Side-chain replacements in a nanobody designed against 5-carboxymethyl-2-hydroxymuconate isomerase

The target, 5-carboxymethyl-2-hydroxymuconate isomerase from Pseudomonadota, has the sequence MPHCVIECPAELAQAPQIMPLMQAVHQAAVASGLFETPDIKVRVLPSAHYLVGGQPDAFVHVTTHILAGRSEQQKKQLADAVARAACAQLPQVAMITSEVRDIQREAYSNRRQAMAG

The starting binder, a nanobody of 118 residues, has the sequence QVQLVESGGGLVQAGGSLRLSCAASGSTSSLNTAGWYRQAPGKERELVAAIDLASGSTYYADSVKGRFTISRDNAKNTVYLQMNSLKPEDTAVYYCAAIDLSRLRNYWGQGTQVTVSS

Here is the predicted structure of the unmutated complex.
């Protein structure tokens, strides 16, 4: 179920680091033990315009959307693991952040639920 | 500020090998990562392989793992792509690319054609 959304400058999204970064985030989610591997989705949303501290400096922010029900400790550990994975891939980027957000189960659907008779 | 020049492309029969070179000139000490992209007619450009110029860590697309090897010679400011066991689906224009992360500047070569005949 998790949706790992990487936000970064468009320049980084077009750079050779992007696929290693996506793969590292995927592997951090795998290593968490919280998900079945085929359910993990990773994507990049490039920003054409951005400021960090008022300057057009590099940043990466990863939001991992998961179904509600995990403990705060599990979510913190996942956010930290994803941040560490990004830091390892991008040692020259100072502004790297990661968060985990709950998806409300009562407002969530998928192909299986939609197709259920 | 940085210029990338590819060489080594050409026509080869399936199962053959080619070695691509990407020579960098200019302010090359600021480059963090280099890589090879390819684009076949009617397809989106895809990353084939990448290398961290400081650590030597590598990445490969699944379609080329085990057949292609990226390497670097930092003294010559050159990155190589050794392509073995070539298949017709490897036919594409291959582009060298590099990034300076501190300036968020991408540099691209002009491309070199690789054609694999069946």
């Amino acid at each position: 179920m998790p949706h790992c959304v990487i936000e970064c400058p468009a320049e980084l999204a077009q750079a050779p680091q992007i696929m290693p970064l996506m793969q590292a985030v995927h592997q951090a989610a795998v290593a968490s033990g919280l998900f079945e591997t085929p359910d993990i989705k990773v994507r990049v949303l490039p920003s054409a315009h951005y400021l960090v501290g008022g300057q057009p400096d590099a940043f990466v922010h990863v939001t991992t959307h998961i179904l509600a029900g995990r403990s705060e400790q599990q979510k913190k550990q996942l956010a930290d693991a994803v941040a560490r994975a990004a830091c390892a891939q991008l040692p020259q980027v100072a502004m790297i952040t990661s968060e985990v957000r709950d998806i409300q189960r009562e407002a969530y659907s998928n192909r299986r639920q939609a197709m259920a008779g | 500020q940085v210029q990338l020049v590819e060489s080594g492309g050409g026509l080869v029969q399936a199962g053959g090998s080619l070695r691509l070179s990407c020579a960098a000139s200019g302010s090359t000490s600021s480059l963090n990562t280099a890589g090879w992209y390819r684009q076949a007619p009617g397809k989106e450009r895809e990353l084939v392989a990448a290398i961290d110029l400081a650590s030597g860590s590598t990445y490969y697309a699944d379609s080329v793992k085990g057949r292609f090897t990226i390497s670097r010679d930092n003294a010559k400011n050159t990155v190589y792509l050794q392509m073995n066991s070539l298949k017709p689906e490897d036919t594409a224009v291959y582009y060298c690319a590099a990034i300076d992360l501190s300036r968020l500047r991408n540099y691209w070569g002009q491309g070199t054609q690789v054609t694999v005949s069946s």

The site centres on a largely helical stretch of the target from Glu11 to Gln23, bordered by Pro9, Ala58 and Gln92. The nanobody meets it with framework residues and its three variable loops, CDR1, CDR2 and CDR3. Numbering is sequential along each chain and follows no antibody scheme. All structures and binding outcomes described here are computed, and none is measured. Each candidate is made from, and compared with, the parent sequence, meaning the best design up to that point.

The first candidate has serine in place of Thr33 in CDR1, and its predicted affinity decreases sharply. Threonine lies against target Pro16 and Gln17 and hydrogen bonds to the latter, whereas the serine variant cannot be placed reliably. Serine keeps the hydroxyl, so the missing methyl group may serve to fill space or orient that bond.

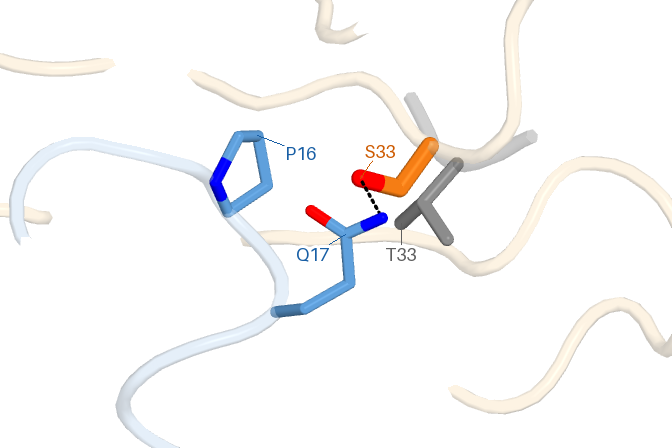
Serine in place of binder Thr33 near target Pro16 and Gln17, with the old side chain gray, the new one orange and target residues blue. Only one of the repeated predictions is pictured each time, with dashes for its possible hydrogen bonds; the text follows the consensus of the predictions, so the two can differ.

With serine in place of Asn32, also in CDR1, the modelled hold on the target loosens. Asparagine rests against target Gln92, and no dependable binding geometry emerges without it. The shorter serine perhaps cannot reach across this polar edge of the site.

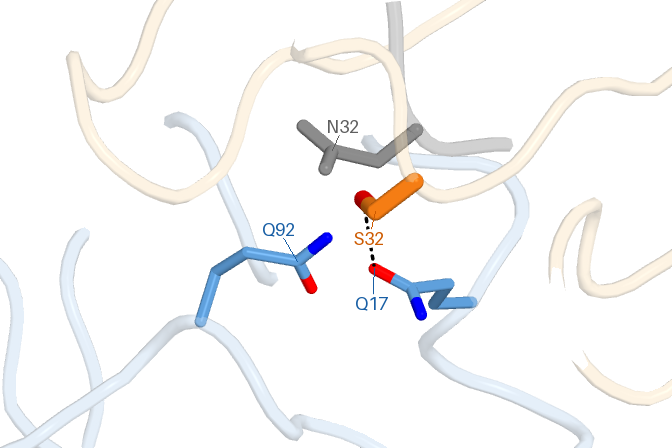
Serine in place of binder Asn32, with target Gln17 and Gln92.

Versus the parent sequence, a candidate with histidine in place of Tyr59 and isoleucine in place of Ala97 is predicted to be much the weaker binder. Tyr59, in CDR2, covers target Met19 and Pro20, while Ala97, in CDR3, only grazes Pro16. The variant's position is uncertain, and either a smaller, more polar ring or crowding by isoleucine could be responsible.

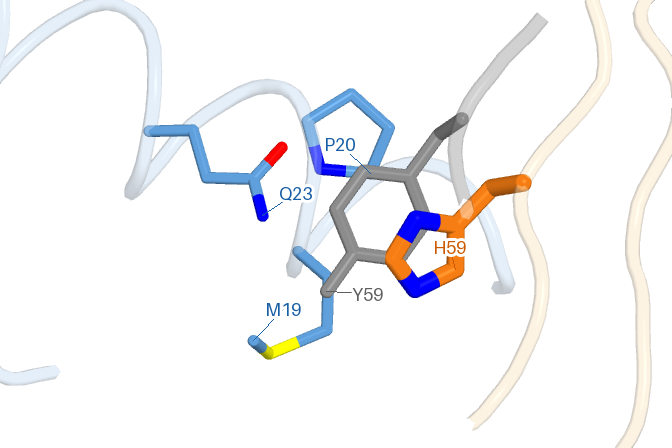
Histidine in place of binder Tyr59, with target Met19, Pro20 and Gln23.

Computed affinity falls steeply with aspartate alone in place of Tyr59. No trustworthy complex is obtained, but a short, charged side chain is plausibly a poor substitute for an aromatic ring over the nonpolar Met19 and Pro20 of the target.

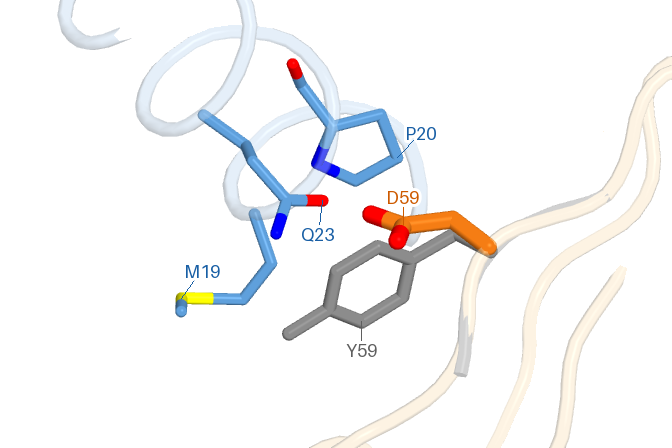
Aspartate in place of binder Tyr59, laid onto the parent's pose, with target Met19, Pro20 and Gln23.

With phenylalanine in place of Ile99 in CDR3, the predicted hold tightens greatly. Isoleucine touches target Leu12 and Ala15; phenylalanine keeps both and extends to Glu11 and Gln17. Elsewhere, binder Leu104 gains target Asp57, and binder Asn32 largely withdraws from Gln92. The broad, flat ring probably covers this part of the helix more completely than a branched chain does. This candidate becomes the parent sequence.

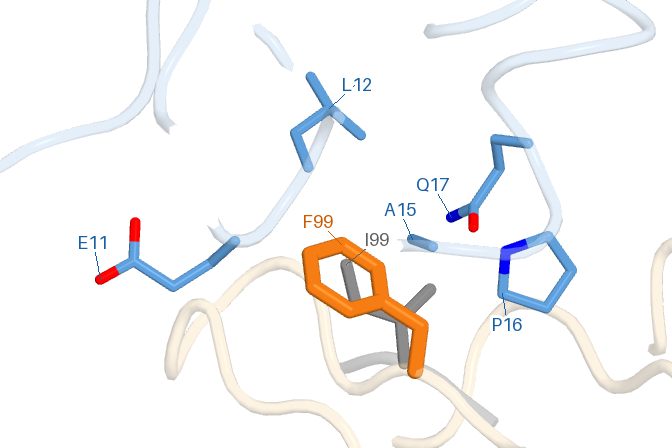
Phenylalanine in place of binder Ile99, with target Glu11, Leu12, Ala15, Pro16 and Gln17.

A candidate with phenylalanine in place of both Leu104 and Asn106 in CDR3 is expected to bind far more weakly than its parent. Leu104 sits among target Pro9, Glu11, Tyr50, Asp57 and Ala58, while Asn106 touches Gln14 and hydrogen bonds to the backbone of Glu11. The variant finds no convincing placement. A phenyl ring cannot reproduce an amide's hydrogen bonding, although the two replacements cannot be judged separately here.

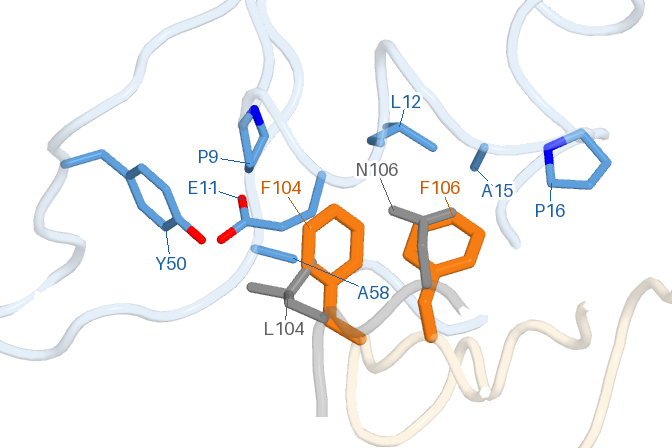
Phenylalanine in place of binder Leu104 and Asn106, with nearby target residues including Pro9, Glu11, Ala15 and Tyr50.

Predicted affinity decreases greatly with valine in place of Thr33 and leucine in place of Phe99. The parent uses both positions to contact target Gln17, and the variant's contacts are unresolved. Valine has the shape of threonine without its hydroxyl, and leucine lacks the aromatic face, so either loss may contribute.

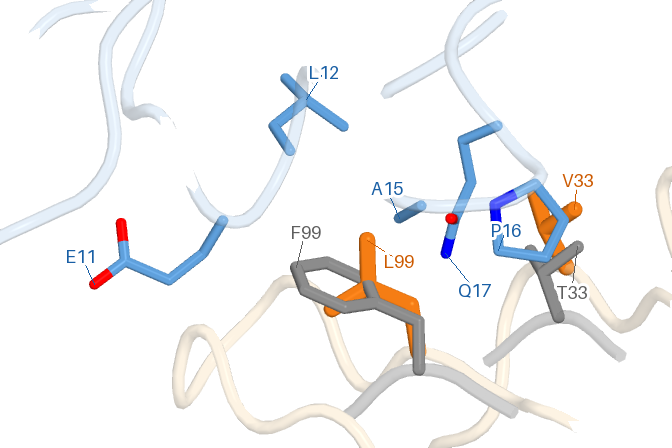
Valine in place of binder Thr33 and leucine in place of Phe99, with target Glu11, Leu12, Ala15, Pro16 and Gln17.

With isoleucine in place of both Thr28 and Phe99, the computed hold becomes much looser. Thr28, in CDR1, has no lasting contact with the target, and the variant has no settled position. Returning to the less favoured starting residue at 99 could suffice to explain this, leaving the effect at 28 unknown.

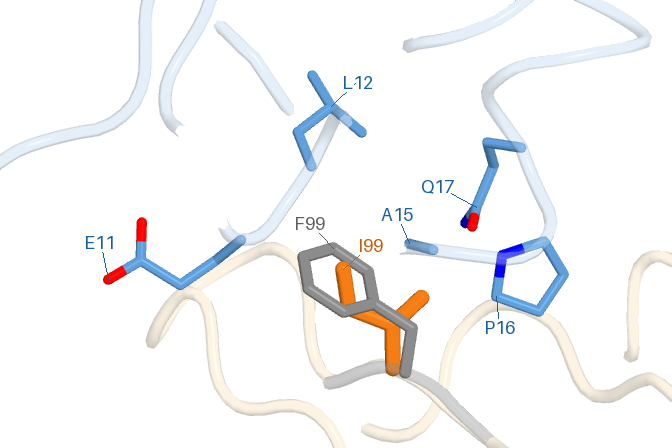
Isoleucine in place of binder Phe99, with target Glu11, Leu12, Ala15, Pro16 and Gln17.

Versus the parent sequence, the candidate with threonine in place of Ser57 in CDR2 is predicted to be about as good a binder. Neither residue engages the target consistently, so the added methyl group presumably has little to act upon. The parent keeps serine.

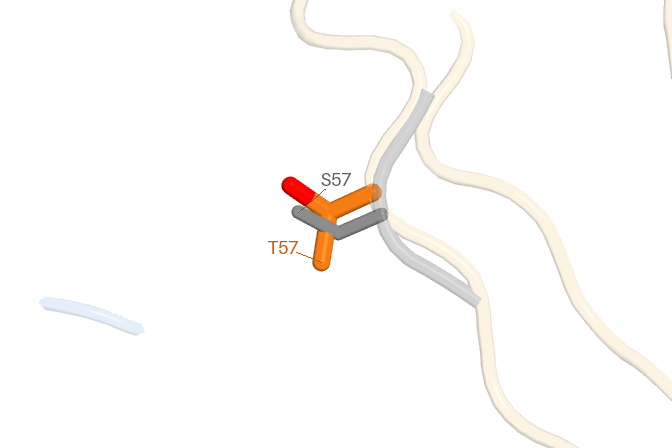
Threonine in place of binder Ser57, with no target residue near enough to be drawn.

Modelled affinity drops sharply with tyrosine in place of Phe99. The only addition is a hydroxyl, yet the parent's fit along target Glu11, Leu12, Ala15 and Gln17 gives way to an uncertain arrangement. The ring's tip may lack room for that group, or a partner to compensate for its removal from water.

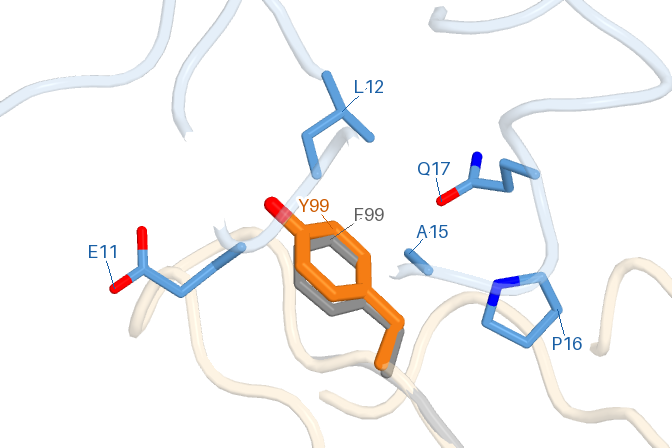
Tyrosine in place of binder Phe99, with target Glu11, Leu12, Ala15, Pro16 and Gln17.

With tyrosine in place of Leu104, the predicted hold loosens greatly. Leucine occupies the patch around target Pro9, Tyr50 and Ala58, and the variant yields no reliable contacts to compare. Tyrosine's length or its polar tip may be ill suited to these surroundings.

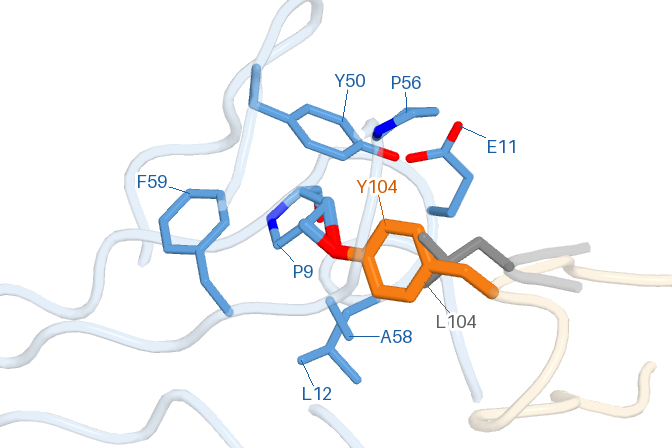
Tyrosine in place of binder Leu104, with nearby target residues including Pro9, Glu11, Leu12, Tyr50 and Ala58.

A candidate with aspartate in place of Asn32 and leucine in place of Phe99 is, by prediction, much the weaker binder. In the parent, Asn32 only brushes target Gln17 and Gln92. The variant cannot be positioned with confidence; losing the ring at 99 is a plausible cause, but the new charge is not excluded.

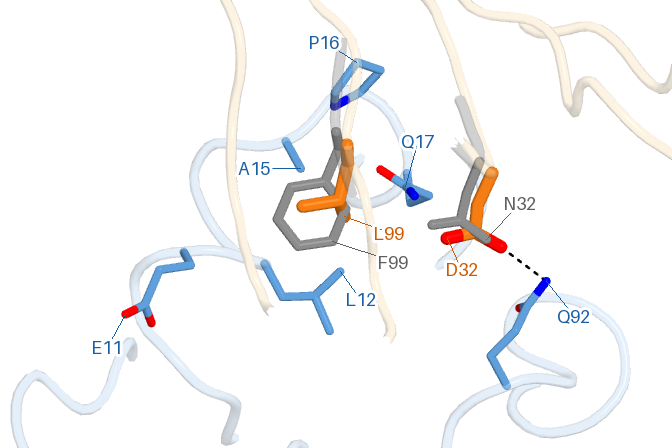
Aspartate in place of binder Asn32 and leucine in place of Phe99, with target residues including Leu12, Ala15, Gln17 and Gln92.

Expected affinity decreases greatly with glycine in place of Phe99 and histidine in place of Asn106. Glycine removes the side chain covering target Leu12 and Ala15 and may make the loop more flexible, while histidine may disturb the bond to the Glu11 backbone. No well-defined complex remains to distinguish these possibilities.

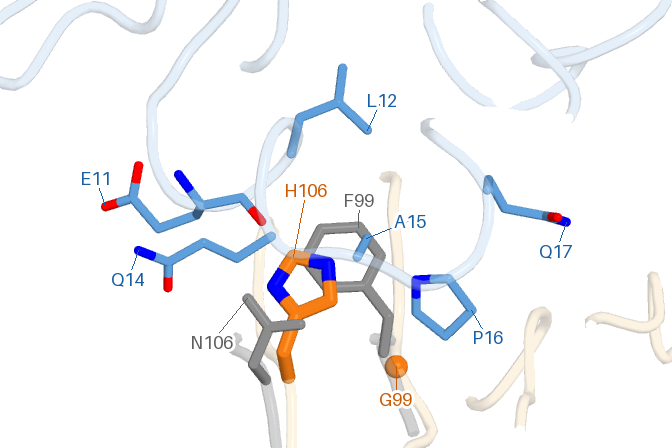
Glycine in place of binder Phe99 and histidine in place of Asn106, with target Glu11, Leu12, Gln14, Ala15, Pro16 and Gln17.

With glutamate in place of Gly35 in CDR1, the modelled hold is far looser. Glycine just reaches target Pro16, and the variant lacks a credible binding geometry. Its lack of a side chain probably leaves room for the proline, where glutamate would introduce both bulk and a buried charge.

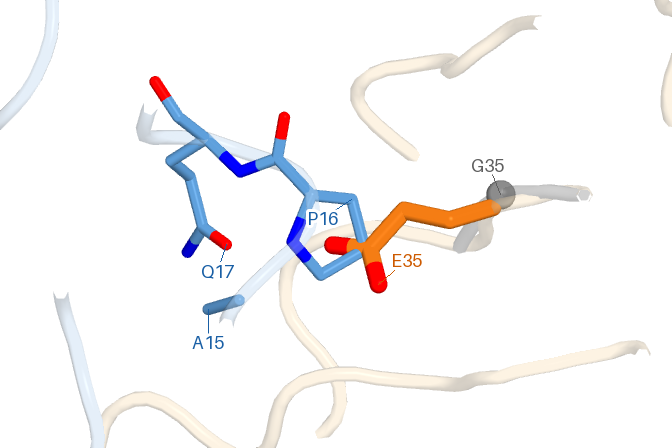
Glutamate in place of binder Gly35, laid onto the parent's pose, with target Ala15, Pro16 and Gln17.

Versus the parent sequence, the candidate with methionine in place of Phe99 is predicted to be the weaker binder. Methionine touches the same target residues, Glu11, Leu12, Ala15 and Gln17. Binder Asn32 regains Gln92, and the hydrogen bond from binder Asn106 moves from the backbone of Glu11 to that of Gln14. These contacts do not clearly explain the decline, though a flexible chain may fill the space less effectively than a rigid ring.

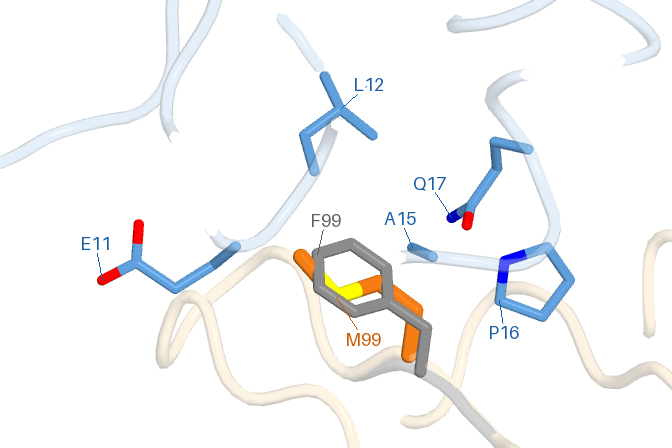
Methionine in place of binder Phe99, with target Glu11, Leu12, Ala15, Pro16 and Gln17.

Computed affinity decreases steeply with tyrosine in place of Phe99 and valine in place of Leu104. The variant's placement is unresolved. Valine may fall short of target Tyr50 and Ala58, but tyrosine at 99 already causes a large predicted loss alone, so little can be concluded about valine.

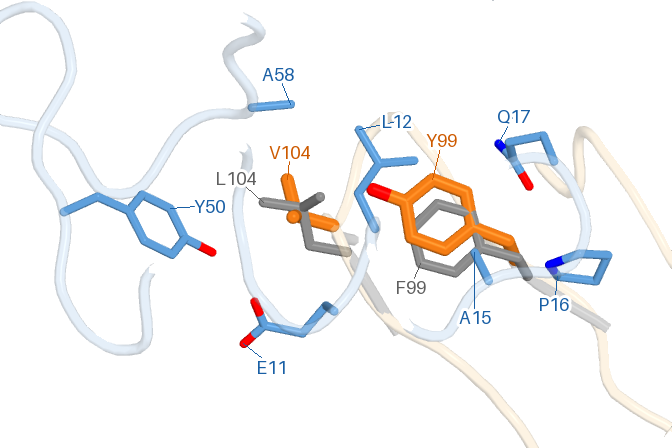
Tyrosine in place of binder Phe99 and valine in place of Leu104, with target residues including Leu12, Ala15, Tyr50 and Ala58.

With arginine in place of Tyr59, the predicted hold loosens greatly. Tyrosine in this parent spans target Met19, Pro20 and Gln23; arginine keeps only Pro20 and adds a hydrogen bond to the backbone of Pro16. Binder Leu47 also loses Met19, and Phe99 exchanges Glu11 and Leu12 for Pro16. The new bond, with added contacts from binder Leu101 to Gln17 and Asn106 to Glu11, apparently cannot repay the lost nonpolar coverage.

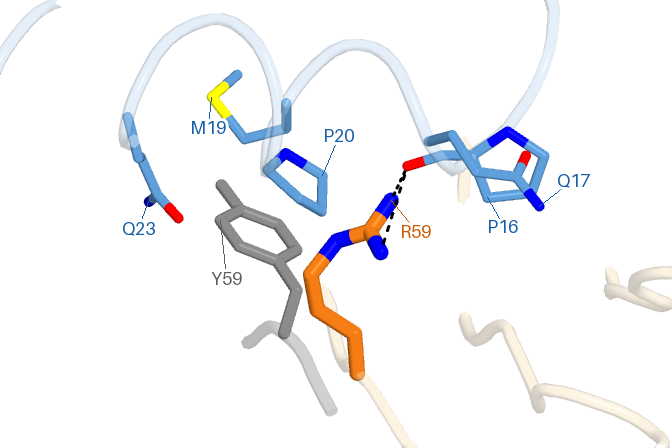
Arginine in place of binder Tyr59, with target Pro16, Gln17, Met19, Pro20 and Gln23.

A candidate with isoleucine in place of Phe99 and valine in place of Ser102 is expected to bind much more weakly than the parent sequence. Ser102, in CDR3, makes no persistent target contact, and the variant has no secure position. The result again fits a preference for phenylalanine at 99, for which valine at 102 does not compensate.

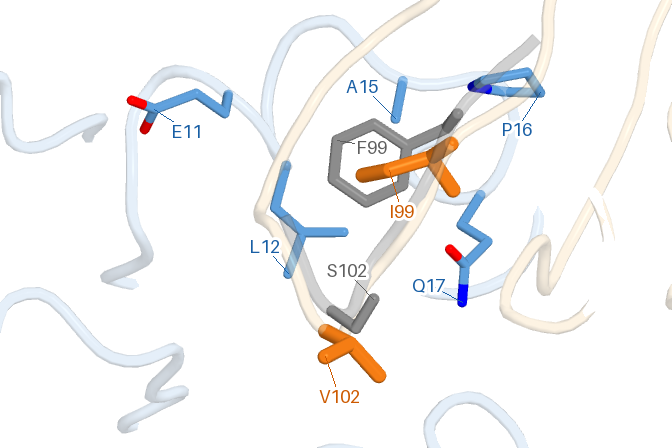
Isoleucine in place of binder Phe99 and valine in place of Ser102, with target Glu11, Leu12, Ala15, Pro16 and Gln17.

Predicted affinity increases with proline in place of Leu101 and phenylalanine in place of Leu104, both in CDR3. Leu101 touches target Gln92 and Val93, whereas proline keeps only Gln92. Phe104 retains Pro9, Glu11 and Ala58, and trades Tyr50 and Asp57 for the nonpolar Leu12 and Val93. Elsewhere, binder Asn32 gains a hydrogen bond to target Gln17, the bond from Thr33 shifts to that residue's backbone, and binder Ala50 reaches Met19, while Leu47 loses Pro16 and Phe99 loses Glu11.

Proline may stiffen the loop and make room for the ring beside Val93, but neither replacement is tested alone. The earlier loss with phenylalanine at 104 may therefore reflect its partner at 106 or the absence of this proline. Both replacements are carried forward.

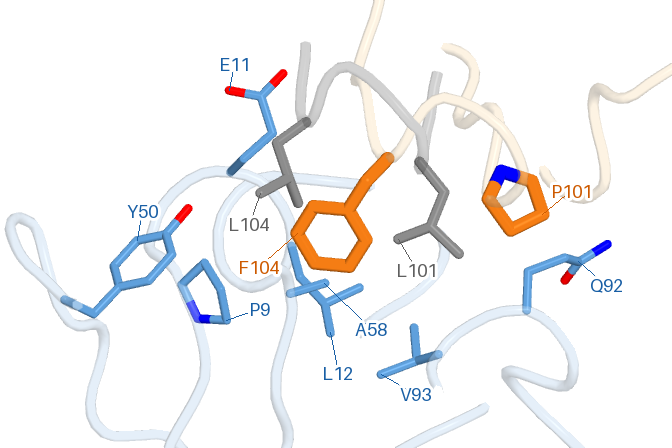
Proline in place of binder Leu101 and phenylalanine in place of Leu104, with target Pro9, Glu11, Leu12, Tyr50, Ala58, Gln92 and Val93.

The best design overall thus carries Phe99, Pro101 and Phe104. It is predicted to bind far better than the starting nanobody, although confidence in its modelled interface is only moderate. Its sequence is QVQLVESGGGLVQAGGSLRLSCAASGSTSSLNTAGWYRQAPGKERELVAAIDLASGSTYYADSVKGRFTISRDNAKNTVYLQMNSLKPEDTAVYYCAAFDPSRFRNYWGQGTQVTVSS

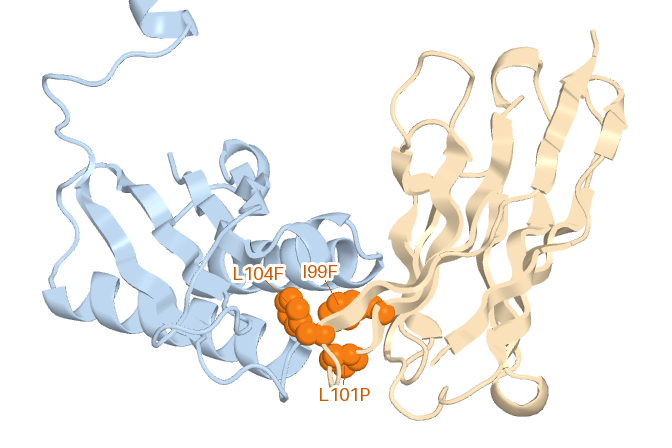
The whole final complex, with the target pale blue, the binder pale orange and side chains that differ from the start as orange spheres.

The predictions favour a binder that covers this target's nonpolar surface with aromatic rings. Phenylalanine at 99, over target Leu12, Ala15, Pro16 and Gln17, has the clearest support. Tyrosine at 59 suits target Met19 and Pro20, and phenylalanine at 104, paired with proline at 101, suits the patch formed by Pro9, Leu12, Ala58 and Val93. Around these rings, the models favour keeping Asn32 and Thr33 for hydrogen bonds to target Gln17, and glycine at 35 beside Pro16. Binder Tyr37 and Asn106 also hydrogen bond to the target's backbone, though neither is varied alone. The predictions argue against charged residues at 35 and 59, serine at 32 or 33, aliphatic side chains at 99, and tyrosine at 99 or, at least alongside Leu101, at 104.